Mutating a minibinder against a Streptococcus glyoxalase

The target is a glyoxalase from Streptococcus.

Target sequence: MFHKDFSIMLYSSDVLADKTFWQAIGFTITDKEDLMGYPTFDMKVDATSPVTFTVFDLEFIKQVSPEVANHQPSILFETEHLAELHSNIKAHAPAIGDIQDQPFRNFNFQAPSGHYYAVKEK

Starting binder: SNFARAEKQVADMEKVYKKLGGKKGKKALAKMFKKIIAKYNKKQKSLQDQIEALLEAGEKDSPKAKSLKAQLEAARAEKQAFFFQFAELWDKYQ

Folding the sequences together gives this model.
């Protein structure tokens, strides 16, 4: 059967900018040695999360596995503090949507990688 | 079986690292990784070219095309298994 711990792979066009961004909005960062000269890091929504996001450099992925370089999972984060989180992300994100009320309170934002993420209120 | 080859490749790479250690070991891992990835990518390109030729011939749903597509997916899955096991090995010896 599946173990509760698992990893999600993200491919970033600017790993260092991503690391700064995700840390600034509250993620727990684990620094890692460069992978064959390419920056990489792990992150979790908090230290107790069973899910690890492993961020790889997009240029490295293009060399190794170009067939997956454009793949990005659709991720919906949740928060009990939507307005506060929205304000914090707005200060750091390249782009952010306004809070929407339907069907529930939510917004989207863009990370420095260029990828978009969604957040809903819990 | 597809993942057994990936596991053996990573295990053999770890044995090489343990003999060399340090920066020499990491350089050997990088060199071995590049060679193995090149082999996977060459196999994938060959399969992709054969599939494209069948598509151009109007045979996209033939038994041969279905077999080649299955082989391509298996090769991609094996490369992915190798890559993630290698990344784990790389992080083990920092």
């Amino acid at each position: 059967m599946f173990h509760k711990d698992f990893s999600i792979m993200l491919y970033s066009s600017d790993v260092l900018a991503d690391k700064t961004f995700w840390q600034a909005i509250g993620f727990t960062i684990t620094d890692k040695e460069d992978l064959m000269g390419y920056p990489t890091f792990d992150m979790k929504v908090d230290a107790t999360s069973p899910v690890t996001f492993t961020v790889f450099d997009l240029e490295f992925i293009k060399q190794v596995s170009p067939e997956v370089a454009n793949h990005q999972p659709s991720i919906l984060f949740e928060t009990e503090h939507l307005a506060e989180l929205h304000s914090n992300i707005k200060a750091h994100a390249p782009a952010i949507g306004d809070i929407q009320d339907q069907p529930f309170r939510n917004f989207n934002f863009q990370a420095p990688s260029g990828h978009y993420y969604a957040v809903k209120e819990k | 079986s597809n993942f057994a080859r990936a596991e053996k490749q990573v295990a053999d790479m770890e044995k090489v690292y343990k003999k060399l250690g340090g920066k020499k070991g990491k350089k050997a891992l990088a060199k071995m990784f590049k060679k193995i990835i090149a082999k996977y990518n060459k196999k994938q390109k060959s399969l992709q070219d054969q599939i494209e030729a069948l598509l151009e011939a109007g045979e996209k749903d033939s038994p041969k095309a279905k077999s080649l597509k299955a082989q391509l997916e298996a090769a991609r899955a094996e490369k992915q298994a190798f890559f993630f096991q290698f990344a784990e090995l790389w992080d083990k010896y920092q």

Every structure and effect described here comes from a computational prediction rather than a measurement.

The first variant is I37V/Q94M. Binder I37, in helix 2, rests against target V64, and the terminal Q94 lies against target E33. Relative to the starting design, the pair seems to strongly disfavor complex formation. No reliable binding pose emerges. Shortening I37 may loosen a hydrophobic contact, but Q94M could also be responsible. The starting design remains the baseline.

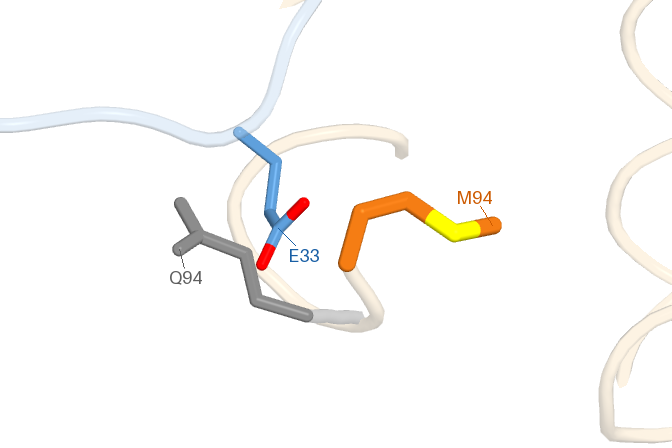
Q94M beside target E33, with the old side chain in gray, the new one in orange and target residues in blue. Here and below, any dashes link polar atoms that lie close in one sampled model; a bond that most other predictions lack is treated as absent in the text.

Next is A30S/K34W, at two helix 2 positions that both touch target M36. This variant is predicted to enhance affinity. S30 keeps its contact, while W34 reaches across target M36, F60, Q63 and V64. Binder N41 also gains a hydrogen bond to the backbone of target Q63. A broad aromatic ring probably suits this mostly hydrophobic patch better than lysine, though the mutations aren't tested separately. Both carry forward.

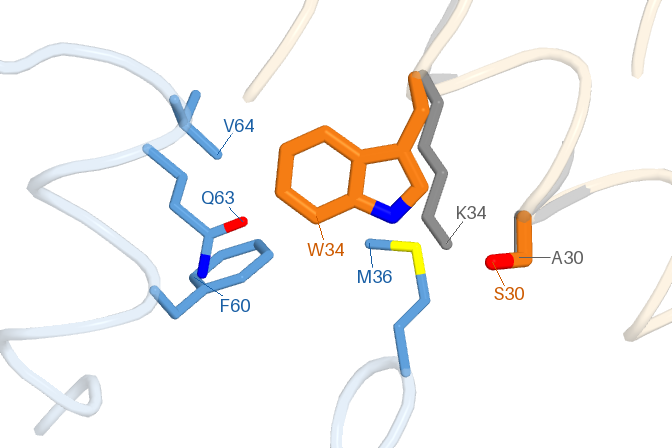
K34W and A30S with target M36, F60, Q63 and V64.

W34Q/K79M replaces that tryptophan along with a helix 3 lysine, which hydrogen-bonds to target S65 and the V64 backbone and forms a salt bridge with E67. Per the model, binding drops sharply from the baseline. The complex has no dependable pose, plausibly because glutamine covers less hydrophobic surface and methionine cannot make the lysine's polar bonds.

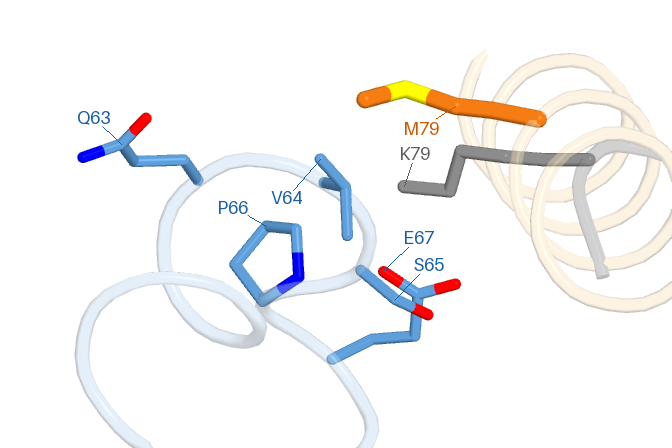
K79M with target Q63, V64, S65, P66 and E67.

A81V/D91M changes two helix 3 residues: A81 has no consistent target contact, and D91 forms a salt bridge with target K32. The pair seems to favor complex formation. V81 still makes no steady contact, while M91 lies against target K32 and E33. Packing along their side chains, without a negative charge near E33, may outweigh the lost salt bridge, though V81 could contribute indirectly. This becomes the baseline.

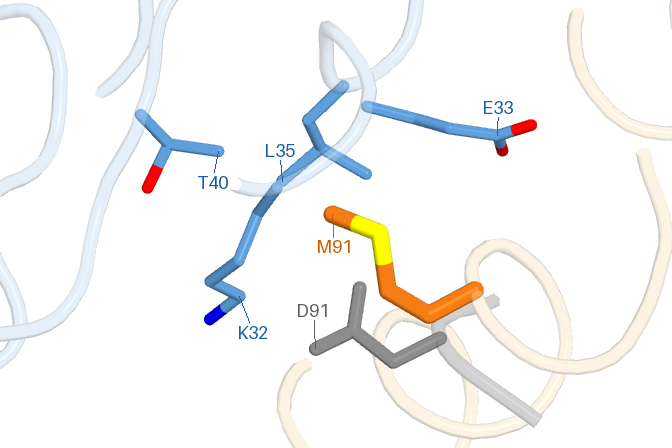
D91M with target K32, E33, L35 and T40.

In F86K/W90N, both original helix 3 residues touch target M36, and W90 also contacts L35 and hydrogen-bonds to the D34 backbone. The variant is predicted to reduce affinity greatly. The model cannot place the binder with confidence. Polar side chains are probably poor substitutes for the rings covering this hydrophobic part of the target loop.

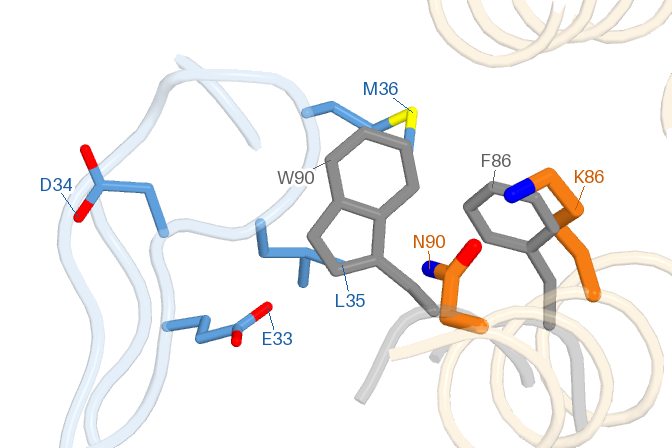
W90N and F86K with target E33, D34, L35 and M36.

I37Q/Y93R alters the isoleucine on target V64 and a tyrosine in the binder's tail that only grazes target E33. Modelled binding falls steeply, again without a trustworthy pose. Both variants that change I37 have now fared badly, which hints that its fit matters, although each carries a second mutation.

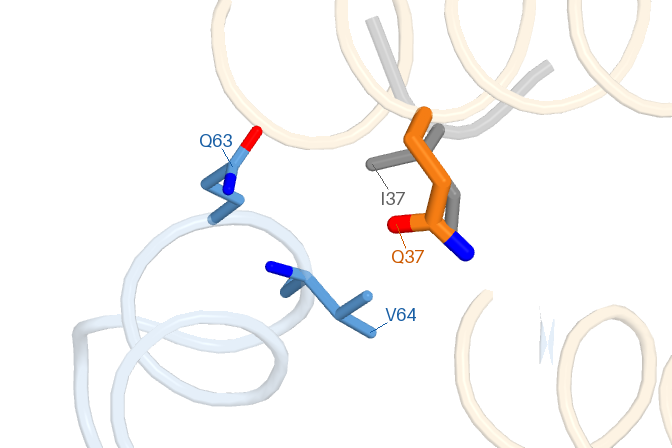
I37Q with target Q63 and V64.

K79A/F83Y changes the lysine that bonds to target V64, S65 and E67, plus a helix 3 phenylalanine nestled among target L35, F56, F60 and V64. Together they seem to disfavor complex formation. A79 makes no lasting contact, and Y83 sits against target I61, V64 and S65, away from the aromatic residues. Either the missing lysine bonds or a ring displaced by its new hydroxyl could explain the loss.

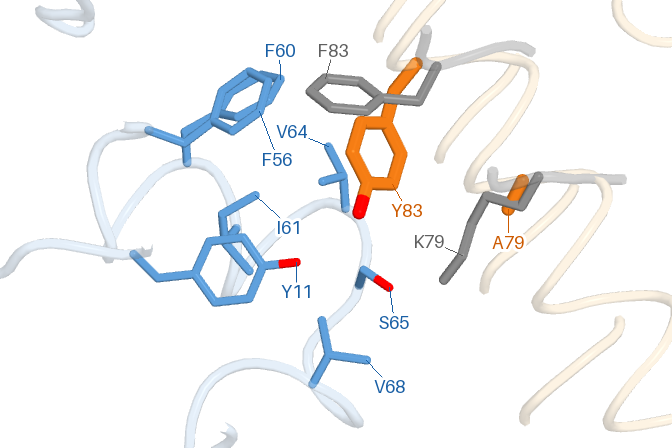
F83Y and K79A with target F56, F60, I61, V64 and S65.

F83H/Q94N revisits that phenylalanine and shortens the terminal glutamine, which by now only brushes target E33. Affinity is predicted to be much lower than the baseline's. H83 still touches target F56, F60 and V64, and N94 meets E33, but binder K26 loses its salt bridge to E33. A polar ring may be costly in this hydrophobic pocket even when it reaches similar neighbors.

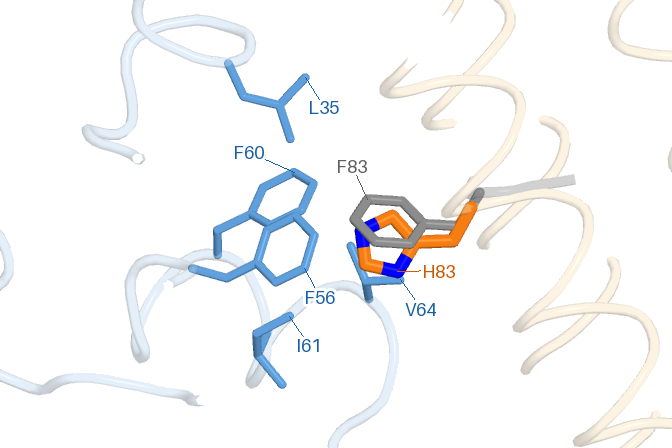
F83H with target L35, F56, F60, I61 and V64.

R76F/K79R changes two helix 3 residues that meet target E67, R76 by packing and K79 by a salt bridge. Per the model, binding moves far downward. F76 still touches E67 and R79 retains the salt bridge, but the hydrogen bonds to target S65 and the V64 backbone disappear. Positive charge alone may be insufficient at 79, though the ring at 76 could share the blame.

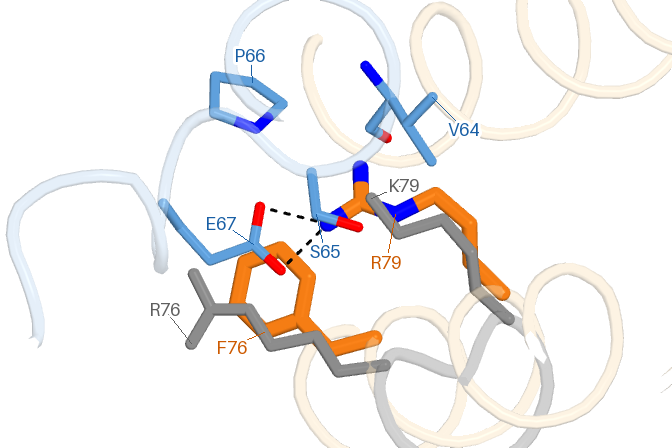
K79R and R76F with target V64, S65, P66 and E67.

R76Q/F83M again replaces the arginine beside target E67, this time with the phenylalanine in the hydrophobic pocket. Complex formation seems essentially unaffected. Q76 keeps contact with E67, and M83 fits against target F56, F60, I61 and V64. Binder Q44 and W90 gain hydrogen bonds to target E67 and E33, respectively. Flexible, nonpolar methionine appears able to stand in for the ring, but with no clear gain the baseline stays.

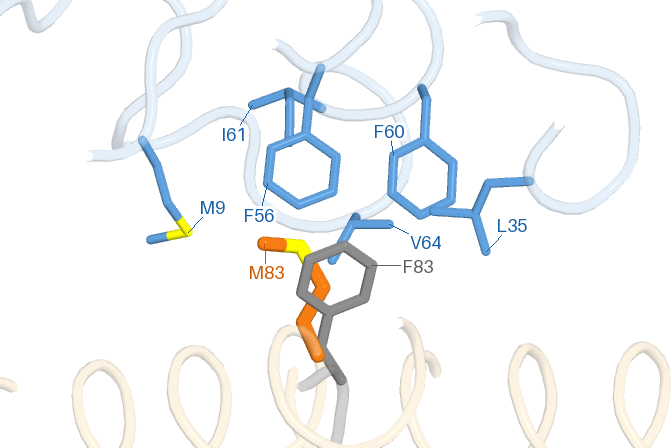
F83M with target M9, L35, F56, F60, I61 and V64.

R76Y/M91V swaps the same arginine and the methionine lying along target K32 and E33. The pair is predicted to reduce affinity. Y76 still meets target E67, but V91 hardly reaches E33, and binder F83 loses touch with target V64. Valine may simply be too short, which would fit the idea that M91 contributes through packing.

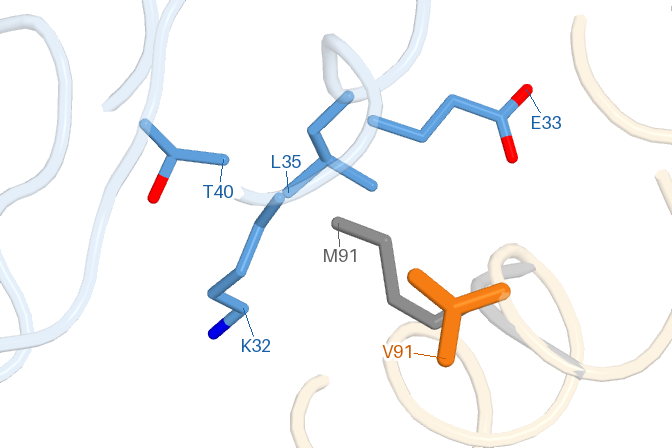
M91V with target K32, E33, L35 and T40.

K26P/F84L involves a helix 2 lysine salt-bridged to target E33 and a helix 3 phenylalanine resting on target M9. Computed binding goes down. L84 keeps M9 and adds target F56, whereas P26 has no stable contact. The lost salt bridge, or proline's tendency to disturb a helix, is a plausible cause, but F84L is not ruled out.

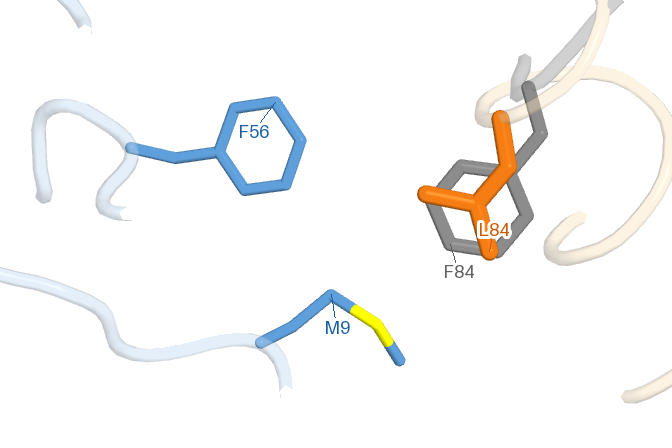
F84L with target M9 and F56.

R76A/F83I returns to the arginine on target E67 and the phenylalanine among target L35, F56, F60 and V64. This combination seems to disfavor complex formation heavily. A76 loses its contact, and I83 touches only V64. Set beside the methionine variant, this suggests that position 83 needs reach as well as hydrophobicity, although position 76 differs too.

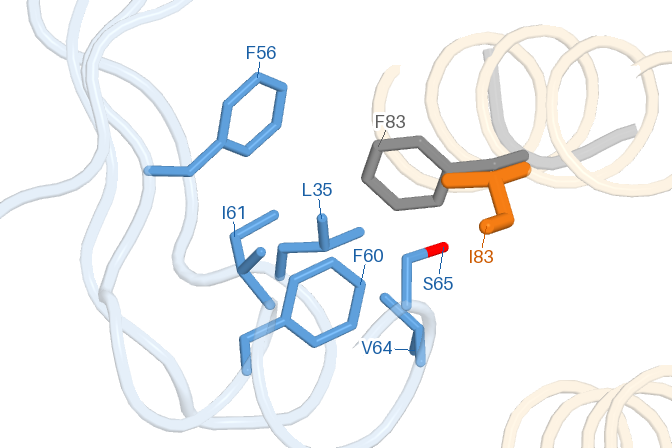
F83I with target L35, F56, F60, I61, V64 and S65.

Q44M/F86M changes a helix 2 glutamine at the fringe of target E67 and the phenylalanine on target M36. It is predicted to roughly preserve affinity. M44 packs against E67 and M86 maintains the M36 contact, while binder S30 loses its own. Position 86 apparently accepts another sizeable nonpolar residue. Neither mutation is kept.

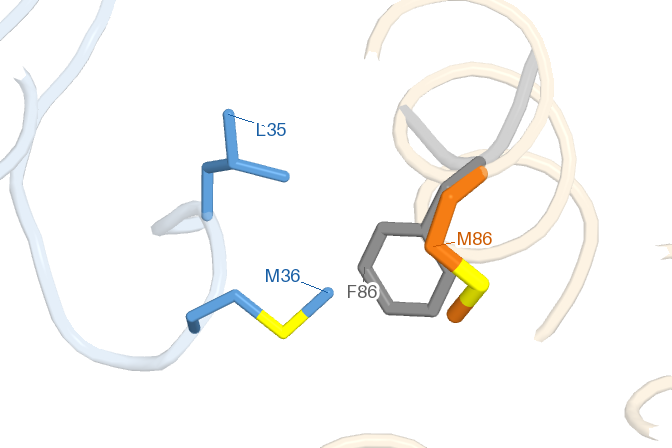
F86M with target L35 and M36.

F33W/I37M alters neighbors on one face of helix 2, where binder F33 touches target M36, F60 and V64, and I37 also touches V64. Per the model, binding plunges. No convincing pose is found, even though both replacements are hydrophobic. A bigger ring and a longer chain may not fit this closely packed spot.

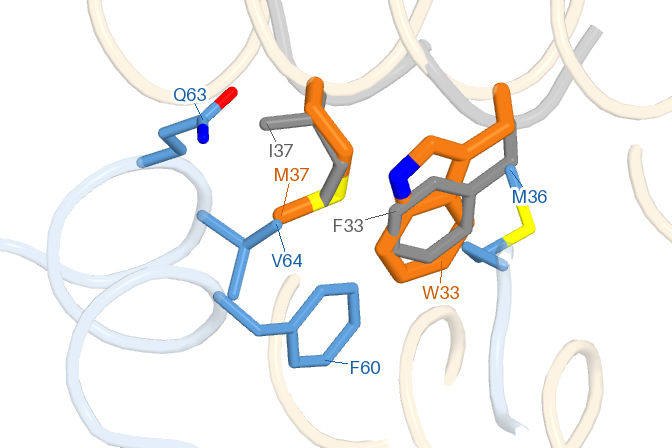
F33W and I37M with target M36, F60, Q63 and V64.

In N41S/A87L, the asparagine hydrogen-bonds to the backbone of target Q63, and the helix 3 alanine has no regular contact. Complex formation seems about unchanged. S41 loses the bond and L87 reaches target L35 and F56, while binder F83 and M91 lose target L35 and E33, respectively. Gains and losses may cancel, or each may matter little. The baseline stands.

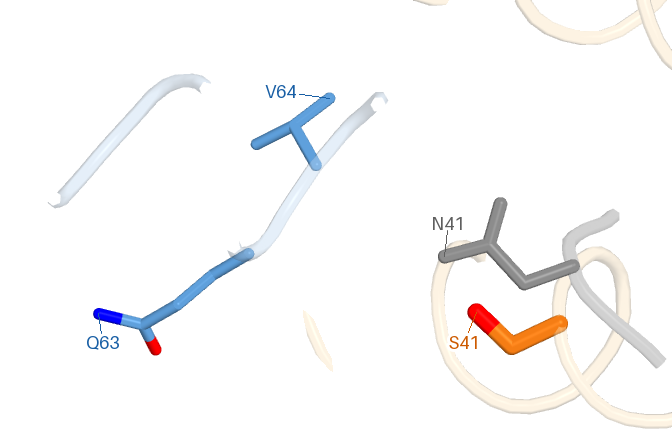
N41S with target Q63 and V64.

K79A/A87Q removes the lysine bonded to target V64, S65 and E67 and enlarges that same alanine. The predicted loss of affinity is large. A79 again contacts nothing steadily, and Q87 lies against target L35 and F56. Losing the lysine's bonds while pushing an amide onto hydrophobic surface could be doubly costly.

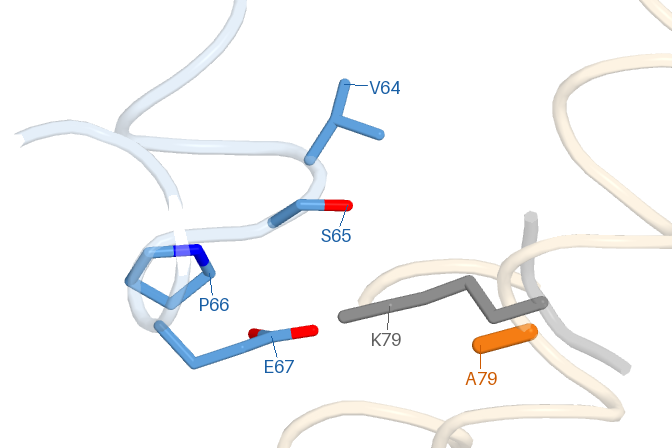
K79A with target V64, S65, P66 and E67.

R76E/A87V changes the arginine against target E67 and, once more, the alanine with no steady contact. Per the model, binding moves upward. V87 packs against target L35, which binder F83 gives up, and binder Q44 hydrogen-bonds to target E67. E76 still touches E67, putting like charges close together, so that contact doesn't explain the gain. Valine filling a hydrophobic gap is a reasonable guess, but it isn't tested alone. Both mutations join the baseline.

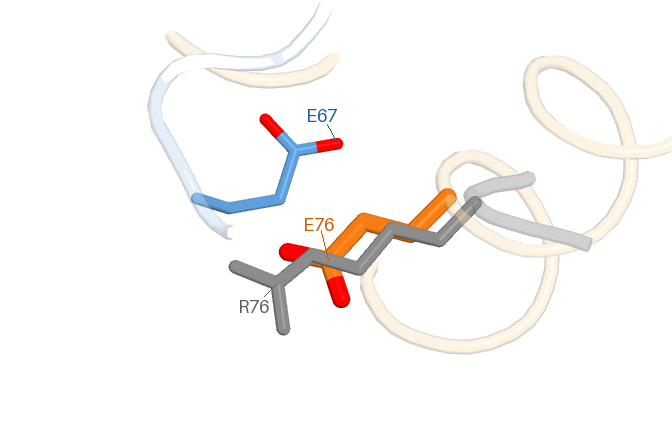
R76E beside target E67.

Q44I/W90L replaces the glutamine now bonded to target E67 and the tryptophan that covers target L35 and M36 and bonds to the D34 backbone. The pair seems to disfavor complex formation. I44 and L90 only skim those side chains, and binder S30 and M91 lose target M36 and E33, respectively. Neither replacement can donate a side-chain hydrogen bond, and leucine probably covers too little of the loop. The variant is dropped.

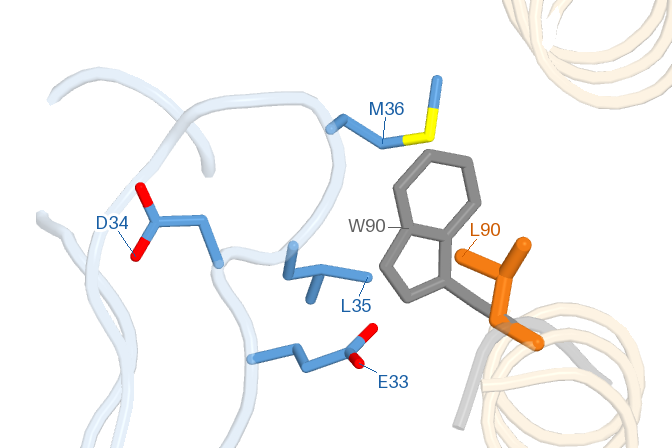
W90L with target E33, D34, L35 and M36.

The best design overall is A30S/K34W/R76E/A81V/A87V/D91M. It has a confidently modelled interface and is predicted to bind far better than the starting design.

Final binder: SNFARAEKQVADMEKVYKKLGGKKGKKALSKMFWKIIAKYNKKQKSLQDQIEALLEAGEKDSPKAKSLKAQLEAAEAEKQVFFFQFVELWMKYQ

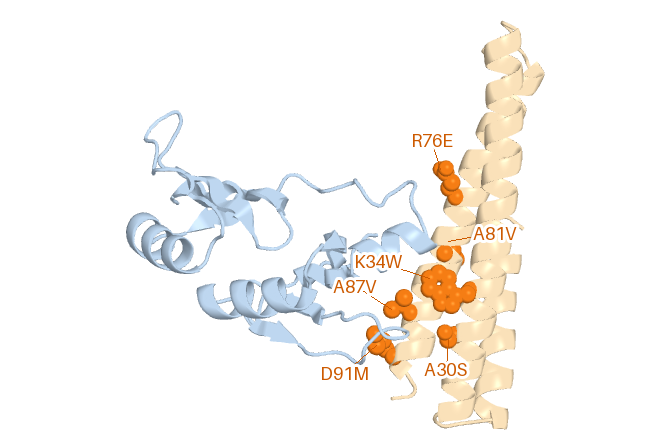
The final complex, with the target in pale blue, the binder in pale orange and side chains that differ from the start as orange spheres.

For this target, the predictions favor well-fitted hydrophobic side chains over L35, M36, F56, F60 and V64, bearing in mind that every mutation was tried in a pair. On binder helix 2, that means F33, W34 and I37. On helix 3, it means phenylalanine or methionine at 83 and 86, a modest nonpolar residue such as valine at 87, W90 for both packing and its backbone hydrogen bond, and a long side chain like M91 along target K32 and E33.

Among polar contacts, the predictions most consistently favor binder K79, which bonds to target V64, S65 and E67, with weaker support for K26 opposite target E33. Binder positions 41, 44 and 76 look more flexible. The things to avoid are polar residues on the hydrophobic patch, shorter side chains at 90 or 91, isoleucine at 83, and replacing F33, I37 or K79, even with something chemically similar.